The target is a eukaryotic cullin neddylation domain-containing protein, possibly a single domain of it.

Target sequence: MGGGDISHSFIWWIVEEQASTTERVYQDRQYQIDAAIVRIMKMRKTLSHNLLVSEVYNQLKFPVKPADLKKRIESLIDRDYMERDKENPNQYNYVA

Starting minibinder sequence: PSPAERRRREREIKERVMRRAREEGLSAEEAVRLLKEEFARANAGEPEMARAFAAFGNYLLMAVRNYGAPLDVVEEYTSQFLDLMAQ

Predicted structure:
């Protein structure tokens, strides 16, 4: 019950992270990342890139590749949920 | 230091720590702790950057301790994080 499961947990995590993850699990993770970003930006209104990344990683409880976080930020900008500040490109503004 | 110099330094830190971990047989957890220590030192005086790296480091410790992330995952995630921070 105890000793043999470490290898199994490790393999499960690697499989989940390497695109053998089912479409439903992948979409659920995207939704959770998006929800976290929007929640943070809605509360803060304006936040630097570094602080947004910090707050997201403080809240996430599941494996998230940093490349996927980057894609979610870019996606939310493309969909007008948030925008880069025109004068400070390292800052994001929430779009109401 | 310039943003380019900081990015070069941070990538060098990652490469040095990962090389050491493989050569000396360090565990993934030991490698993450070295990364956290080196990045904290490199980002001293840059509070927002230091907070982001600390948050990522703590997240990476969770991945190692709770999910058994191996050294290869530690290296890959760190490389992607450096790219994310360079945006």
């Amino acid at each position: 019950m105890g000793g043999g499961d470490i290898s199994h947990s490790f393999i499960w995590w690697i499989v989940e992270e390497q695109a053998s993850t089912t479409e439903r699990v992948y979409q659920d993770r995207q939704y959770q990342i998006d929800a976290a970003i929007v929640r943070i930006m809605k509360m803060r209104k304006t936040l630097s890139h570094n602080l947004l990344v910090s707050e997201v990683y403080n809240q996430l409880k599941f494996p998230v590749k940093p490349a996927d976080l980057k894609k979610r930020i870019e996606s939310l900008i493309d969909r007008d949920y948030m925008e880069r500040d025109k004068e400070n490109p390292n800052q994001y503004n929430y779009v109401a | 230091p310039s943003p380019a110099e900081r990015r070069r330094r941070e990538r060098e830190i990652k490469e040095r720590v990962m090389r050491r971990a493989r050569e000396e047989g360090l565990s993934a957890e030991e490698a993450v702790r070295l990364l956290k220590e080196e990045f904290a030192r490199a980002n001293a005086g840059e509070p927002e950057m230091a907070r982001a790296f600390a948050a990522f480091g703590n997240y990476l410790l969770m991945a190692v301790r709770n999910y058994g992330a191996p050294l290869d995952v530690v290296e890959e995630y760190t490389s992607q994080f450096l790219d994310l921070m360079a945006q």

All structures and effects on binding described here are computed predictions, presumably reasonable but not measured.

Y67R, in the binder's third helix, leaves predicted binding about the same as in the starting design, which remains the reference. The tyrosine lies against target W12 and P63. Arginine keeps P63, loses W12 and hydrogen-bonds through its backbone to target W13, while binder F81 loses target Y57. The gain and losses may offset each other.

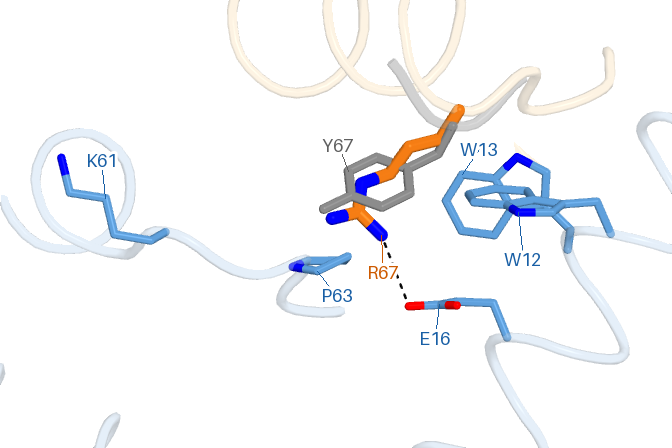
Y67R near target W12, W13 and P63, with the old side chain gray, the new one orange and target residues blue. Throughout, dashed lines are the polar contacts of just the one model drawn; the description keeps to bonds found in a majority of the models.

R51Q, also in helix 3, is predicted to bind more tightly and becomes the reference. Both arginine and glutamine only graze target L51 and S54, so the contacts do not explain the gain.

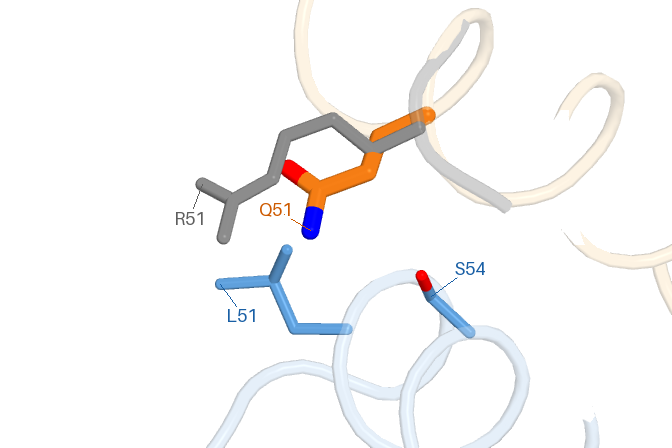
R51Q beside target L51 and S54.

L84T, in helix 4, is expected to hurt. Leucine sits among target V53, P66, L69 and K70, and its backbone hydrogen-bonds to H49. Threonine retains only P66 and K70, and binder F56 and M85 lose target P66 and V53, respectively. A short, polar side chain probably underfills this largely nonpolar pocket.

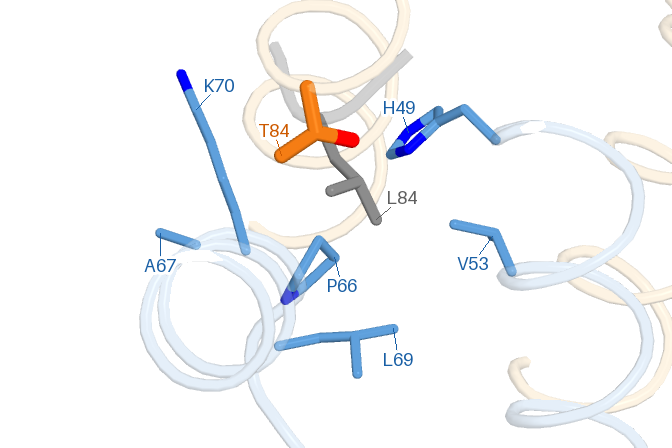
L84T among target H49, V53, P66, L69 and K70.

With E48Y, in helix 3, predicted affinity falls sharply. Both residues touch target L51, but only glutamate hydrogen-bonds to target S48. Binder Y67 also loses a hydrogen bond to the backbone of target K61. The bulky ring seems unable to replace the carboxylate as a partner for the serine hydroxyl.

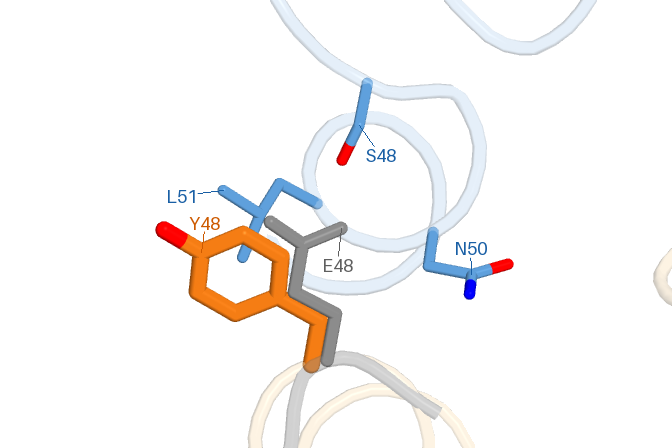
E48Y with target S48, N50 and L51.

F81I, in helix 4, comes out behind in the prediction. Phenylalanine touches target Y57 and P66, whereas isoleucine reaches only P66, and binder M85 loses target N50 and V53. A smaller, branched side chain may fill this space less well than a flat ring.

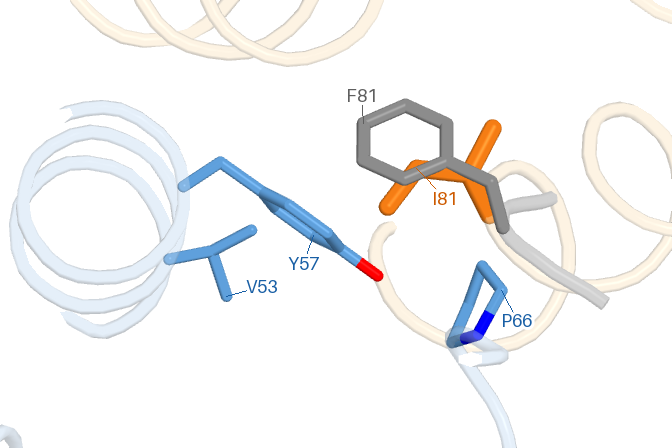
F81I next to target V53, Y57 and P66.

Y77L, in the same helix, makes little predicted difference. Leucine keeps target W12 and K65 but gives up P66. Binder F56 and F81 lose target Y57, and binder Y67 loses its bond to target K61. New contacts from binder M62 to target P63 and from binder E76 to target W13 may compensate.

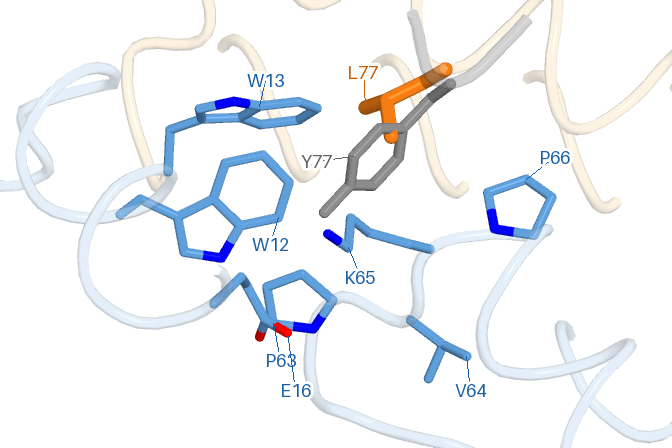
Y77L near target W12, W13, K65 and P66.

The F81L variant is predicted to bind more weakly than the reference. Like isoleucine, leucine keeps target P66 and loses Y57, this time with no changes elsewhere. Two differently branched side chains share an outcome, which suggests that the ring's size or shape matters.

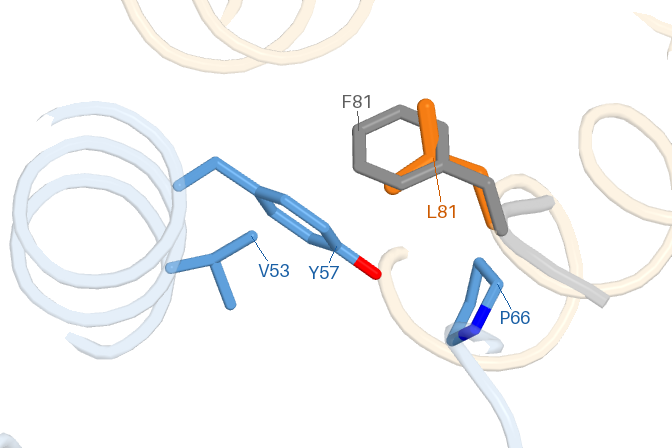
F81L with target V53, Y57 and P66.

For L84Y, the predicted effect is strongly negative. Leucine nestles among target V53, P66, L69 and K70, but the tyrosine variant cannot be placed reliably, so its contacts are unknown. The ring may simply be too large for the pocket.

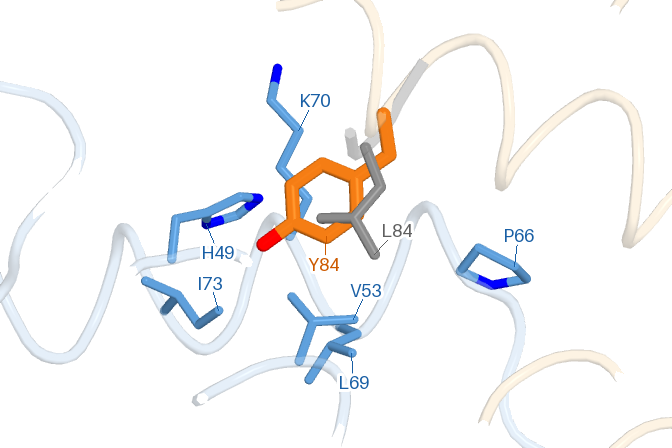
L84Y and target H49, V53, P66, L69, K70 and I73.

L84I is expected to hurt binding. Isoleucine preserves the backbone hydrogen bond to target H49 and the contacts with V53, P66 and K70, but misses L69. Binder Y59 gains target F62, while binder M49 and F56 lose target N50 and P66, respectively. Since the two residues are isomers, the pocket appears sensitive to shape, with leucine's more distant branch giving the better reach.

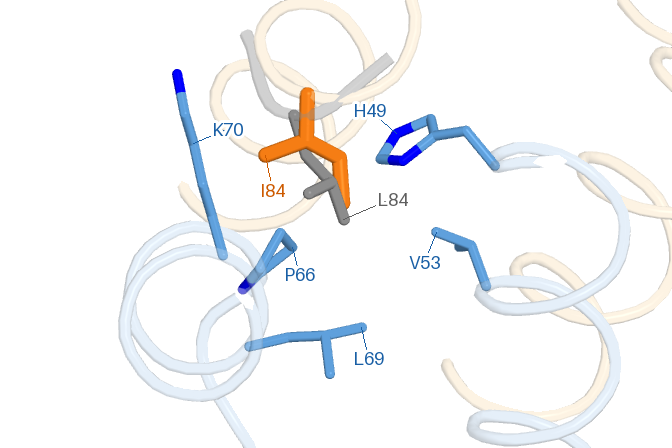
L84I among target H49, V53, P66, L69 and K70.

Q80Y, in helix 4, comes out far behind in the prediction. Both residues rest against target P66 and A67, but tyrosine lacks glutamine's hydrogen bond to the A67 backbone. Backbone groups at the start of a helix often need an outside partner, and the ring may cover this one without satisfying it.

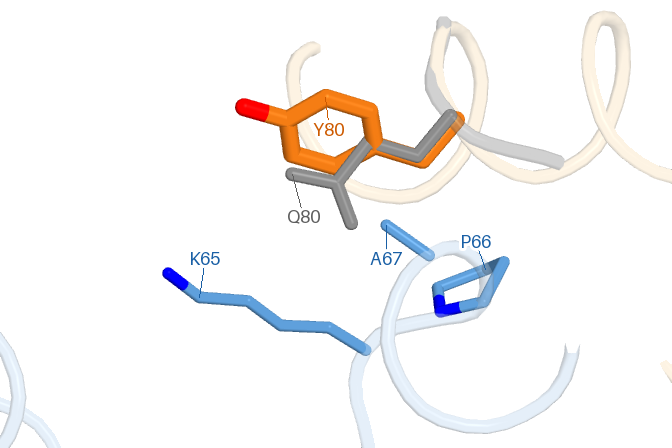
Q80Y beside target K65, P66 and A67.

With F81Y, predicted affinity is essentially unchanged. Tyrosine keeps target P66 and loses Y57, and binder M49 loses target N50. Isoleucine and leucine also lose Y57, so that contact alone cannot explain their poorer outcomes. A preference for an aromatic ring fits all three variants better.

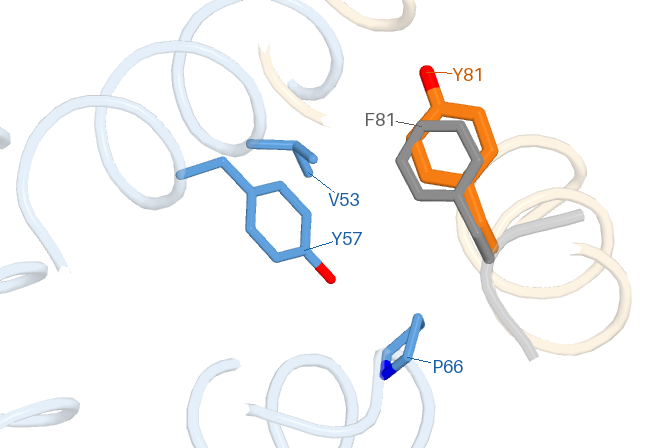
F81Y near target V53, Y57 and P66.

E48K is predicted to bind much more weakly. Lysine, like tyrosine, stays against target L51 and loses the hydrogen bond to S48. Its positively charged amine cannot accept a hydrogen bond as a carboxylate does. Both mutations point to that bond, and perhaps the negative charge, as glutamate's contribution.

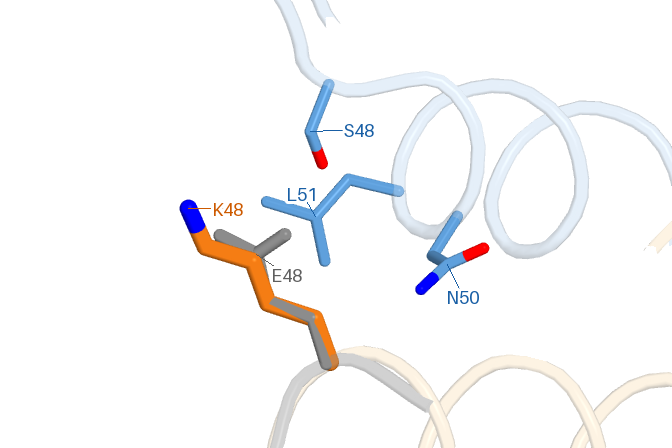
E48K next to target S48, N50 and L51.

Y67S comes out about level with the reference in the prediction. Tyrosine touches target W12 and P63 and hydrogen-bonds to the K61 backbone, whereas serine makes no lasting contact with the target. Together with Y67R, this suggests that the position contributes little in these designs, despite the tyrosine's contacts.

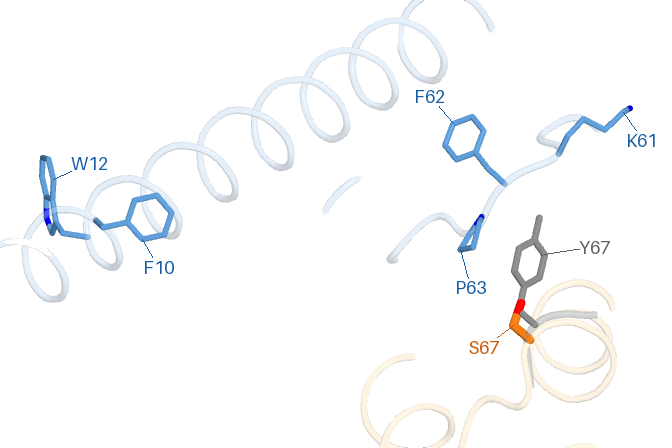
Y67S with target W12, K61, F62 and P63.

With Q87Y, at the binder's C-terminus, predicted affinity rises, and the mutation joins R51Q in the reference. Glutamine hydrogen-bonds to target H49 and Y92. Tyrosine gives up those bonds but still touches H49, extends across target K70, E74 and R84, and hydrogen-bonds through its backbone to R84. The long stems of these charged residues probably offer the ring a broad surface.

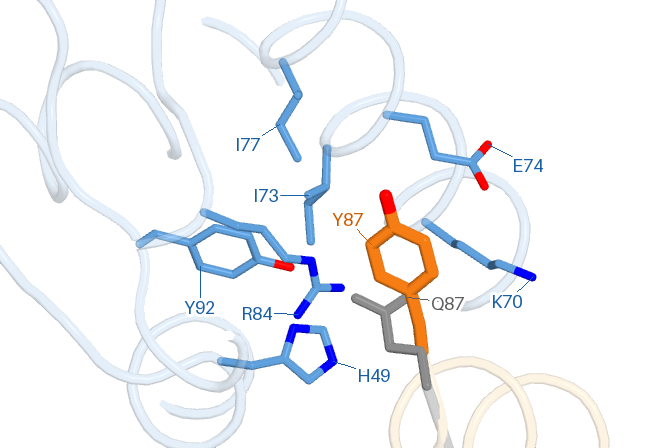
Q87Y among target H49, K70, E74, R84 and Y92.

A63L, in helix 3, is expected to help and is also carried forward. Alanine has no consistent target partner in the reference, whereas leucine reaches target W12 and P63, plausibly burying more of their nonpolar rings. Binder Y59 trades target P63 for L60, and binder M62 and Y67 gain target K61 and F62, respectively. These gains apparently outweigh binder A52 losing target N50 and binder F56 losing target P66.

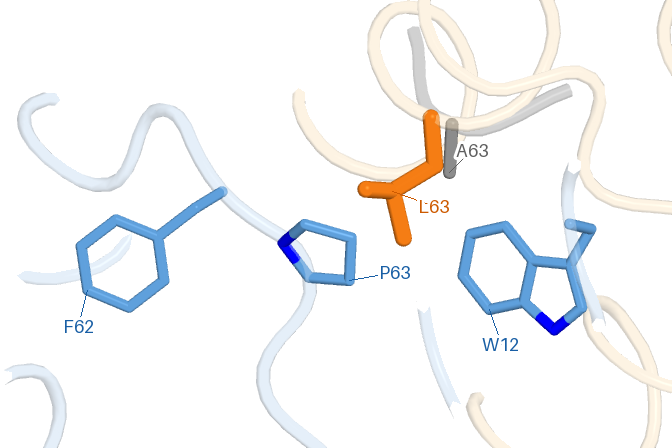
A63L beside target W12, F62 and P63.

The predicted effect of M49L, in helix 3, is about neutral. Methionine lies against target N50, which leucine only brushes, and binder L84 loses a contact with target Y57. Contact between a nonpolar side chain and this polar asparagine seems to add little.

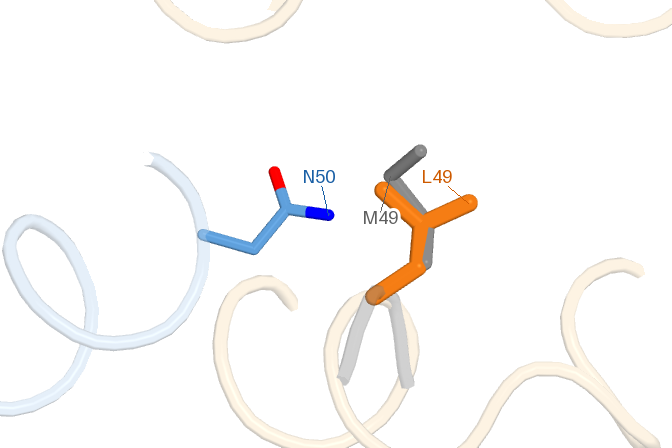
M49L next to target N50.

V73I, in helix 4, is expected neither to help nor to hurt. Both residues touch target W12, and the extra carbon finds no new partner.

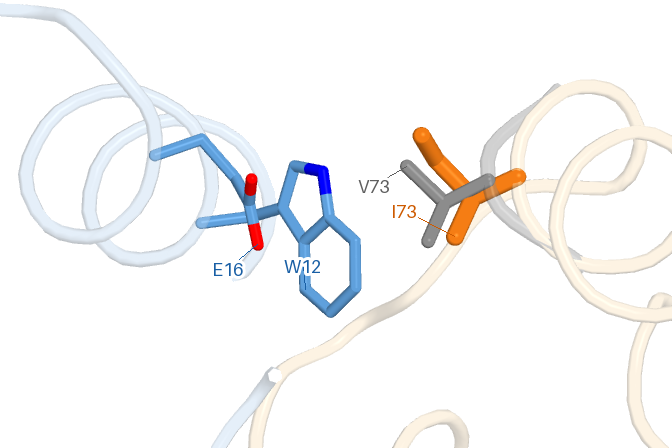
V73I near target W12 and E16.

Q80S leaves predicted affinity about where it is. Serine has less contact with target A67, yet keeps both the hydrogen bond to its backbone and the contact with P66. Binder L84 also gains target P66. Set against Q80Y, this suggests that the hydrogen bond matters more than side-chain length.

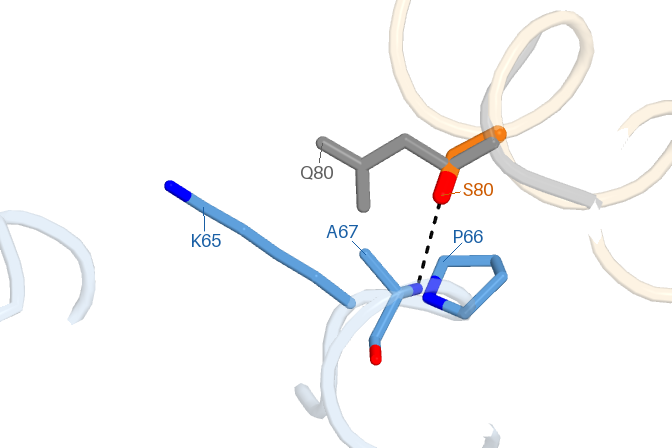
Q80S with target K65, P66 and A67.

F56R, in helix 3, comes out behind in the prediction. Phenylalanine rests against target Y57, while arginine instead touches target V53 and hydrogen-bonds to S54. Binder Q51 loses the bond to S54 that it makes in the current reference, and binder Y59 and Q80 lose packing against target L60 and A67, although binder L84 gains contact with target H49 and P66. Arginine may be sacrificing an aromatic pairing only to compete for a serine that already has a partner.

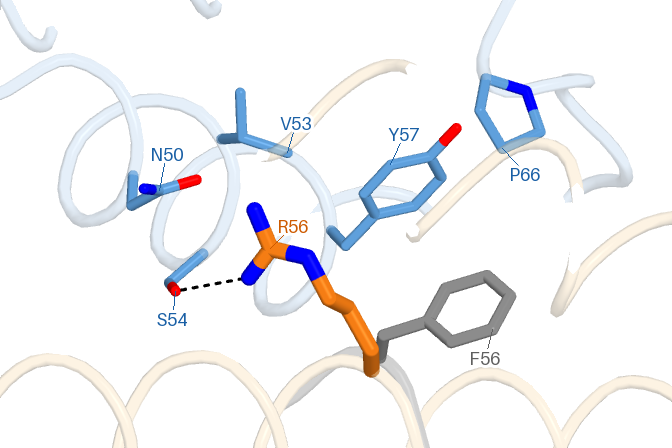
F56R among target V53, S54 and Y57.

The best design is R51Q+A63L+Q87Y, which comes out far ahead of the start in the prediction and has a confidently modelled interface.

Final sequence: PSPAERRRREREIKERVMRRAREEGLSAEEAVRLLKEEFARANAGEPEMAQAFAAFGNYLLMLVRNYGAPLDVVEEYTSQFLDLMAY

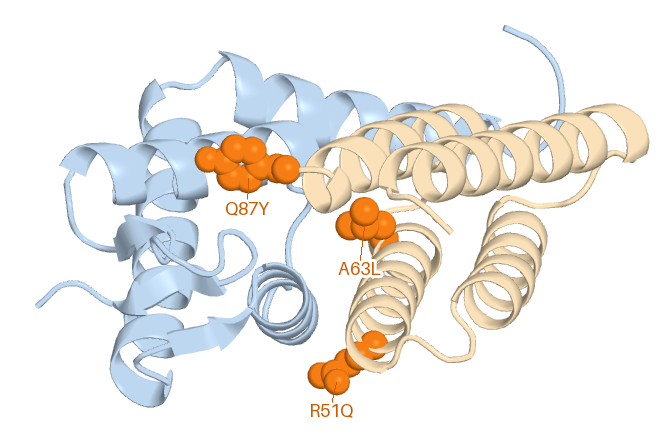
The final complex, with the target pale blue, the binder pale orange and the side chains of R51Q+A63L+Q87Y as orange spheres.

For this target, the predictions favor a closely fitted nonpolar core on binder helices 3 and 4, flanked by hydrogen bonds. Binder position 84 prefers leucine in the pocket formed by target V53, L69 and K70. Position 81 prefers an aromatic ring beside target P66, and position 56 phenylalanine against target Y57. The polar anchors appear to be glutamate at 48, bonded to target S48, and glutamine or serine at 80, bonded to the backbone of target A67.

The predicted gains come from leucine at binder position 63 against target W12 and P63, tyrosine at 87 across target H49, K70, E74 and R84, and, for less clear reasons, glutamine at 51. Binder positions 49, 67, 73 and 77 tolerate the mutations tried. The predictions argue against changing the size or branching of binder L84, replacing the ring at 81 with an aliphatic chain, or placing arginine at 56, tyrosine at 80, or tyrosine or lysine at 48.